# Redesigning a minibinder against the phosphatase SSU72

The starting design is a helical, 91-residue minibinder against fungal SSU72, the RNA polymerase II subunit A C-terminal domain phosphatase. All structures and outcomes here are model predictions, untested by experiment.

Target sequence: MVKFAVICASNMNRSMEAHYQLKKQGYNIESFGTGSAVRLPGPTATQPKIYHFGTAYNQIYDELKLQDKSLYTRNGLLMMLDRNRGVKSAPQRFHDEQRFFDVIFTCEERVFDAVCEELLNRAGVNSKPVHVINVDIEDNHREATLGAKTIIELAWQIEASKDLERDMDRIIEEVQNKVSHKLLYTVAFY

Starting design: MISNQSKEEKIKVIKFQMKMLRALLEGVKEGKVDIEDLKKFLIRYLTYVKSIFPDLDLDFDYIIERIRDNMDLEELEKVINEIEEKVNKRI

The predicted pose of the binder on its target:
């Protein structure tokens, strides 16, 4: 069974929608963020809500609800956090994770770059291959849902493969031809 | 549907993979990485570079067959140095 990870900046929207959907389908999946902090929309475009990675989704949910239930219901954050706290307890940072994954999805090119740099820093220890696939997903609810469908298509074909080293280039090409999301792919080592 | 972005993304991947090659090479020198894993990654890299720069002044097929047959660490490092130099001139 392939060990999947899915990674975005804050481990709030894109990675958690994909995590939720793949977990429902029975995949072995974890999720992470690469940012320095968790950033959420706040009262205005210039006033984000900032949390440390590791702050429980349940705590963030309760704090935002207390501060302005109407705003955070209307902008969808309470529903998002309610989904998140049903999947796992807190947003996690990829740089703090020591476990190995066979396939890593990233949700934008700068996250792809950050994951690749972290893998490079780990390189030369275990000689274990890892496939990194970027799916360019805009950070909003609708696009996170659409992006998760592309990630499920990739995961389904990857899990059906008997030899990923042989098959991955074909899988990437076939999915790229079916979807509007821009795919980027590399192999790395731990 | 080839675009400048697609080529630029391939170049980004080539640059990352060279950094990974260097890390694996150093890992082999330090006794931390199996030389066979370095060879596998180098063959993958050469195949990928060939698909993008088929006219590069390197006999890709000959080098790949030499790696599969018998190539020691010193020879592998020389190949890595040469392909990096030639790729850097094209990007």
């Amino acid at each position: 069974m392939v060990k999947f990870a899915v990674i975005c900046a804050s481990n709030m929207n894109r990675s958690m929608e994909a995590h939720y959907q793949l977990k429902k389908q029975g995949y072995n999946i974890e999720s992470f963020g690469t940012g320095s902090a968790v950033r959420l929309p706040g009262p205005t475009a210039t006033q984000p809500k900032i949390y440390h990675f590791g702050t429980a989704y349940n705590q963030i949910y309760d704090e935002l609800k207390l501060q302005d239930k109407s705003l955070y219901t209307r902008n969808g954050l309470l529903m998002m956090l309610d989904r998140n706290r049903g999947v796992k307890s807190a947003p996690q940072r990829f740089h703090d994770e020591q476990r190995f994954f066979d396939v890593i999805f990233t949700c934008e090119e700068r996250v792809f770059d950050a994951v690749c740099e972290e893998l490079l820093n780990r390189a030369g220890v275990n000689s274990k291959p890892v496939h990194v696939i970027n799916v360019d997903i805009e950070d909003n609810h609708r696009e996170a849902t659409l992006g998760a469908k592309t990630i499920i298509e990739l995961a389904w074909q990857i899990e059906a493969s008997k030899d990923l080293e042989r098959d991955m280039d074909r899988i990437i090409e076939e999915v790229q031809n079916k979807v509007s999301h821009k795919l980027l792919y590399t192999v790395a080592f731990y | 549907m080839i675009s400048n972005q697609s080529k630029e993304e391939k170049i980004k991947v080539i640059k990352f993979q060279m950094k990974m090659l260097r890390a694996l090479l150093e890992g082999v020198k330090e006794g931390k990485v199996d030389i066979e894993d370095l060879k596998k990654f180098l063959i993958r890299y050469l195949t990928y570079v060939k698909s993008i720069f088929p006219d590069l002044d390197l006999d890709f097929d000959y080098i790949i067959e030499r790696i599969r047959d018998n190539m020691d660490l010193e020879e592998l490092e020389k190949v890595i140095n040469e392909i990096e130099e030639k790729v850097n001139k094209r990007i």

The binder's first two helices lie across the target strand running from L183 to F189. Helix 1 also meets the target helix bearing E109, D113, C116 and L120, while helix 2 reaches target S127 and E165. Each candidate is compared with the baseline, the best design so far. Changes always refer to binder residues.

## M20->L + D37->P

M20, in helix 1, packs against target L120, A123, A188 and F189; D37, in helix 2, hydrogen-bonds to target S127. Predicted affinity decreases. Leucine reaches only L120 and A188, and proline touches S127 without the hydrogen bond. Shorter reach or helix strain from proline could be responsible.

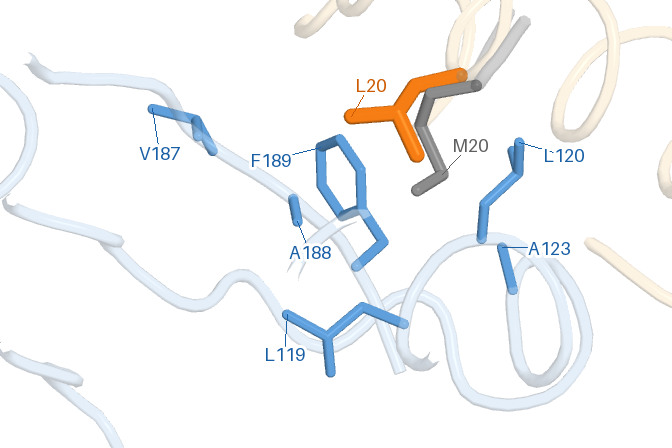
M20->L near target L120, A123, A188 and F189, with the old side chain gray, the new one orange and target residues blue. Dashes in these pictures mark polar contacts in a single prediction; only those that persist from model to model count as bonds in the text.

## V13->Q

V13, in helix 1, grazes target L184, Y185 and T186. The change is predicted to be neutral. Glutamine hydrogen-bonds to the Y185 backbone, perhaps only repaying the cost of shedding water.

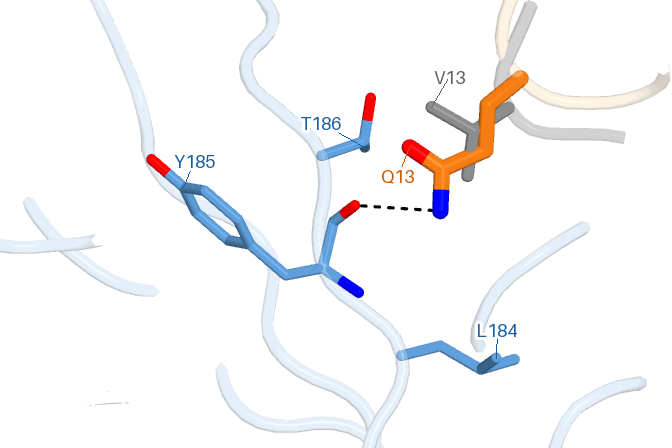
V13->Q beside target L184, Y185 and T186.

## E9->R + F41->K

E9, in helix 1, forms a salt bridge with target K182 but lies near the like-charged target E109. F41, in helix 2, rests on target V187 and F189. The candidate scores far below the baseline, and no reliable binding pose emerges. Lysine may suit that nonpolar patch poorly, or arginine may repel K182.

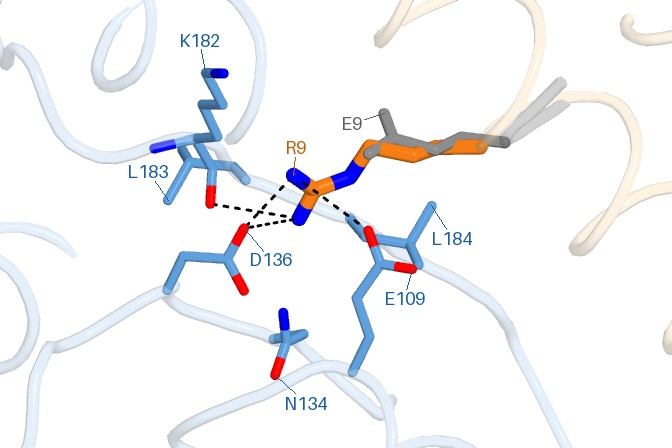
E9->R near target E109, K182 and L184.

## F16->Y

F16, in helix 1, nestles against target C116, T186 and A188. The change is predicted to weaken binding. Tyrosine keeps these contacts and hydrogen-bonds to the C116 backbone, so the site probably accommodates a hydroxyl poorly, even one with a partner.

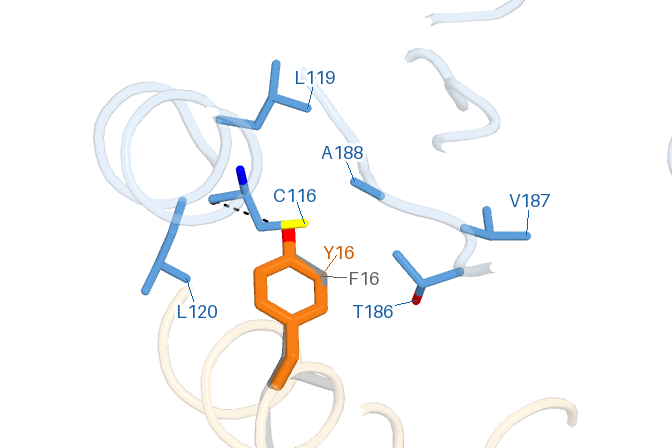
F16->Y among target C116, T186 and A188.

## K19->T + D34->E

K19, in helix 1, lies against target L120, and the loop residue D34 brushes target S127. Predicted affinity is lower. Both contacts persist and so offer no explanation, though threonine is generally less comfortable in a helix than lysine.

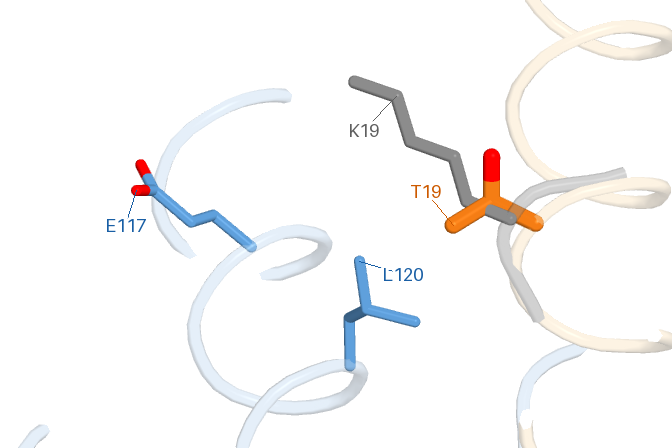
K19->T near target E117 and L120.

## D37->A + F41->M

D37 hydrogen-bonds to target S127, and F41 contacts target V187 and F189. Predicted affinity increases, and this pair becomes the baseline. Alanine gives up the hydrogen bond but packs against S127 and F189, while methionine keeps F189. Binder I2 also gains contact with target I172 and Y185. Removing a charge beside F189 may help, as may a more flexible side chain at 41.

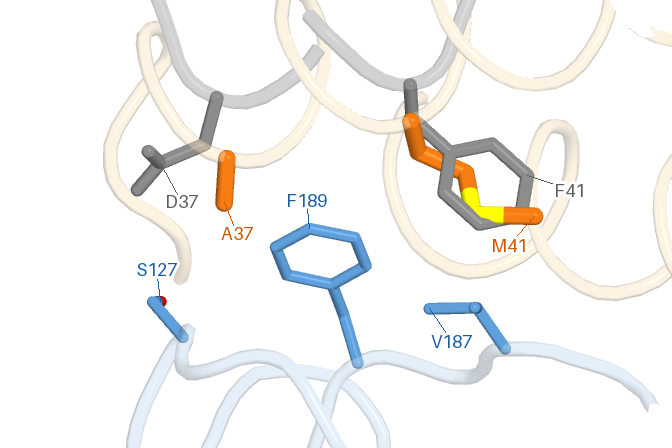
D37->A + F41->M beside target S127, V187 and F189.

## K12->R + M41->F

K12, in helix 1, forms salt bridges with target E109 and D113; M41 touches target F189. The pair is predicted to be strongly deleterious. Arginine keeps the bridges and adds a hydrogen bond to the E109 backbone, while the restored phenylalanine meets target V187 and A188 instead of F189. Losing F189 may matter, but the contacts hardly explain so large a drop.

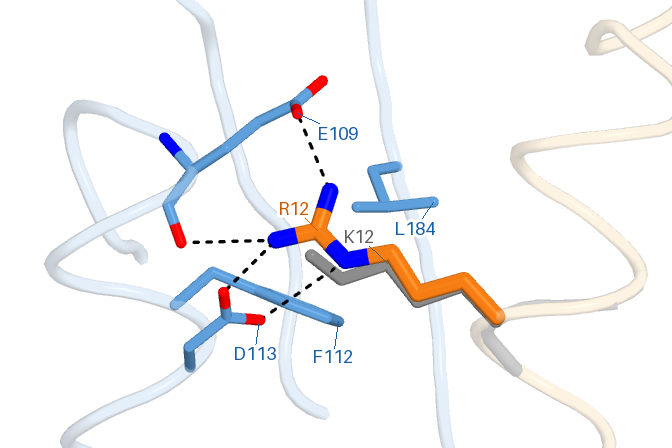
K12->R near target E109 and D113.

## Q5->Y + A23->K

Q5, in the N-terminal loop, skims target L183, L184 and Y185; A23, in helix 1, scarcely reaches target L120 and A123. This candidate scores above the baseline and replaces it. Tyrosine packs against L184 and hydrogen-bonds to the Y185 backbone, and lysine lies along L120 and A123. The binder's D34 gains a backbone hydrogen bond to target S127, while its I2 loses its contacts. Both larger side chains plausibly cover previously underused surface.

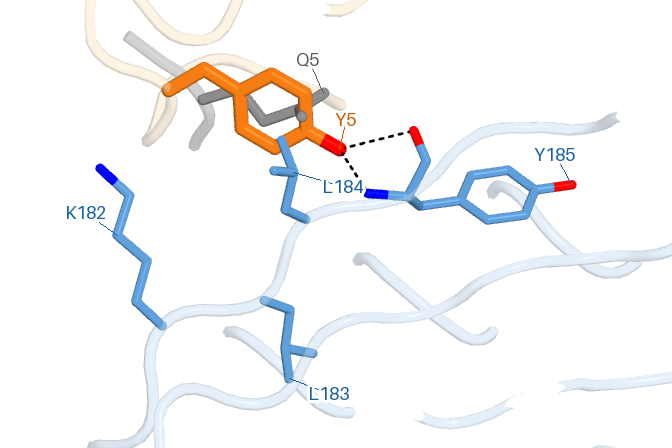
Q5->Y beside target L183, L184 and Y185.

## E9->S

E9 still pairs with target K182 while sitting close to target E109. The change is predicted to strengthen binding and is carried forward. Serine hydrogen-bonds to E109. Binder Y5 trades its Y185 hydrogen bond for one to target N134 and also packs against E109. Relief of charge repulsion, perhaps with more room for Y5, appears to outweigh the lost salt bridge.

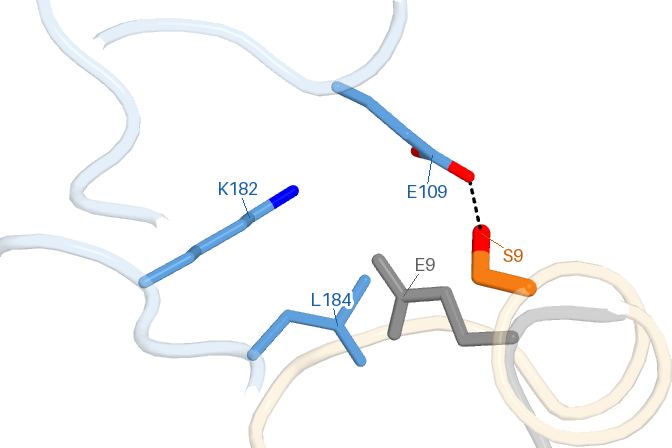
E9->S near target E109, K182 and L184.

## K23->V + M41->Y

K23 covers target L120 and A123, and M41 rests on target F189. Predicted affinity decreases. Valine keeps only A123; tyrosine contacts target V187 and F189 and hydrogen-bonds to the V187 backbone. Binder V33, D34 and A37 lose contacts with target G124 and S127, suggesting that the ring may pry this edge open, although valine could also contribute.

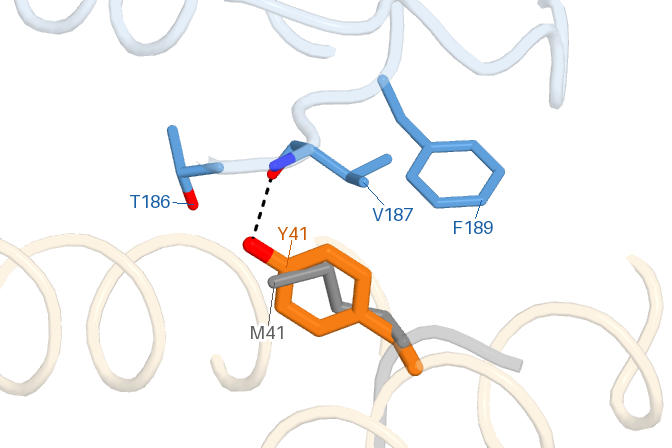
M41->Y beside target T186, V187 and F189.

## R44->F + L58->F + E85->R

R44, in helix 2, touches target V187 and now forms a salt bridge with target D169. Neither L58, in a loop, nor E85, in helix 4, contacts the target consistently. The combination is predicted to be beneficial and becomes the baseline. F44 lies across target Y185, T186 and V187, while the other two remain off the interface. Broader strand coverage is the likeliest reason, but effects on the binder's own fold cannot be excluded.

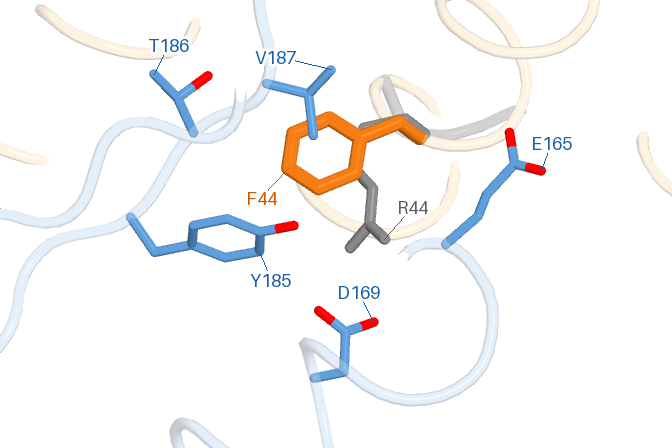
R44->F near target D169, Y185, T186 and V187.

## N4->Q + K32->F

Both residues sit in loops, N4 lightly touching target Q176 and K182, and K32 target G124, V125 and S127. The candidate scores level with the baseline and is set aside. Glutamine only grazes K182, and phenylalanine packs against V125, a contact perhaps too peripheral to matter.

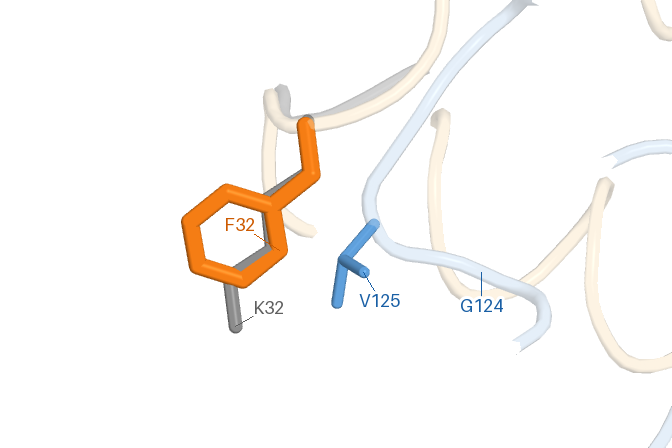
K32->F beside target G124 and V125.

## S9->Q + F16->Y + V33->L

S9 hydrogen-bonds to target E109, F16 contacts target C116, T186 and A188, and the loop residue V33 touches target G124. Predicted affinity is lower. Glutamine keeps the hydrogen bond and leucine adds target V125, but tyrosine loses A188, and binder M41 loses target V187. Tyrosine is the leading suspect, since it was unfavorable on its own.

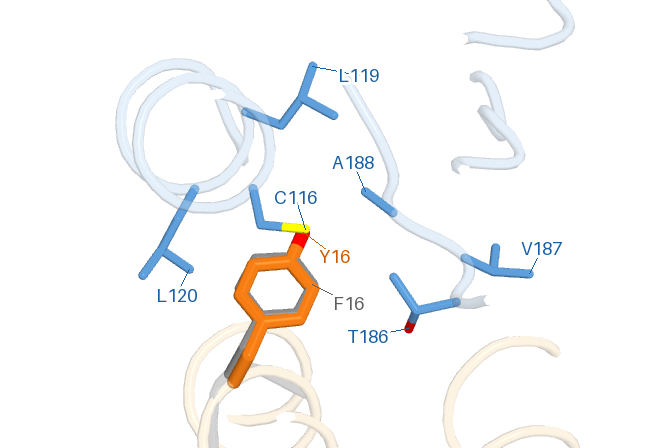
F16->Y among target C116, L120, T186 and A188.

## K40->A + F44->H + T47->R

In helix 2, K40 forms a salt bridge with target E165, F44 covers target Y185 through V187, and T47 brushes target D169. Predicted affinity is essentially unchanged, so the baseline stays. Alanine loses the bridge, but R47 forms its own with E165. Histidine keeps the strand contacts and hydrogen-bonds to the V187 backbone. These exchanges may simply balance.

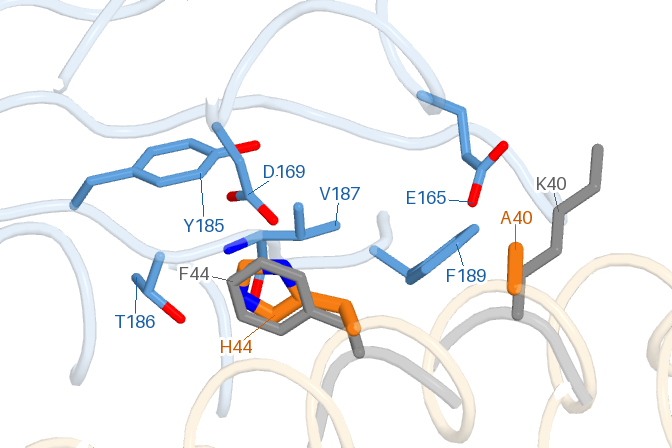
F44->H + K40->A near target E165, Y185, T186 and V187.

## T47->R

T47 makes only passing contact with target D169. Alone, this change is predicted to be neutral and is not kept. Arginine merely grazes target E165, possibly because binder K40 already pairs with it.

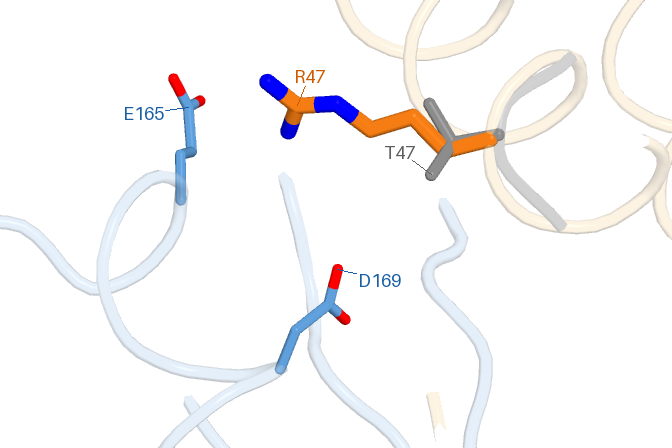
T47->R near target E165 and D169.

## What SSU72 wants from a binder

The best design carries Q5->Y + E9->S + A23->K + D37->A + F41->M + R44->F + L58->F + E85->R. It scores far above the starting design, with a confidently predicted interface.

Final sequence: MISNYSKESKIKVIKFQMKMLRKLLEGVKEGKVDIEALKKMLIFYLTYVKSIFPDLDFDFDYIIERIRDNMDLEELEKVINEIERKVNKRI

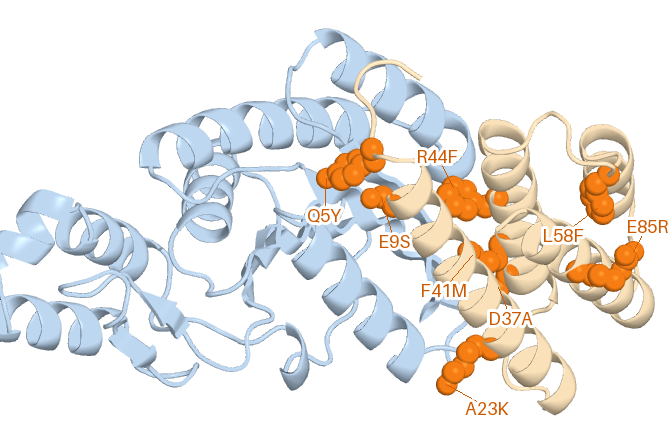
The final complex, with the target pale blue, the binder pale orange and side chains that differ from the start as orange spheres.

The predictions favor nonpolar coverage of the target strand and neighboring helix. Binder F16 and M20 sit centrally, flanked by V13 and L24, with a small alanine at 37 and a flexible methionine at 41 against target F189. Rings suit position 5, by target L184, and position 44, over target Y185 through V187, while a long side chain at 23 reaches target A123. The preferences at 5, 20, 23, 37, 41 and 44 rest on combined changes and remain tentative.

Around this core, the favored design places a small, uncharged serine at 9 beside target E109. It retains binder K12 against target E109 and D113, Q17 against target T186, and K40 against target E165.

The predictions argue most directly against tyrosine at 16 and glutamate at 9. Lysine or aromatic rings at 41, proline at 37, leucine at 20 and arginine at 9 or 12 also warrant caution, though none was tried alone. An added hydrogen bond or peripheral contact does not by itself ensure higher predicted affinity.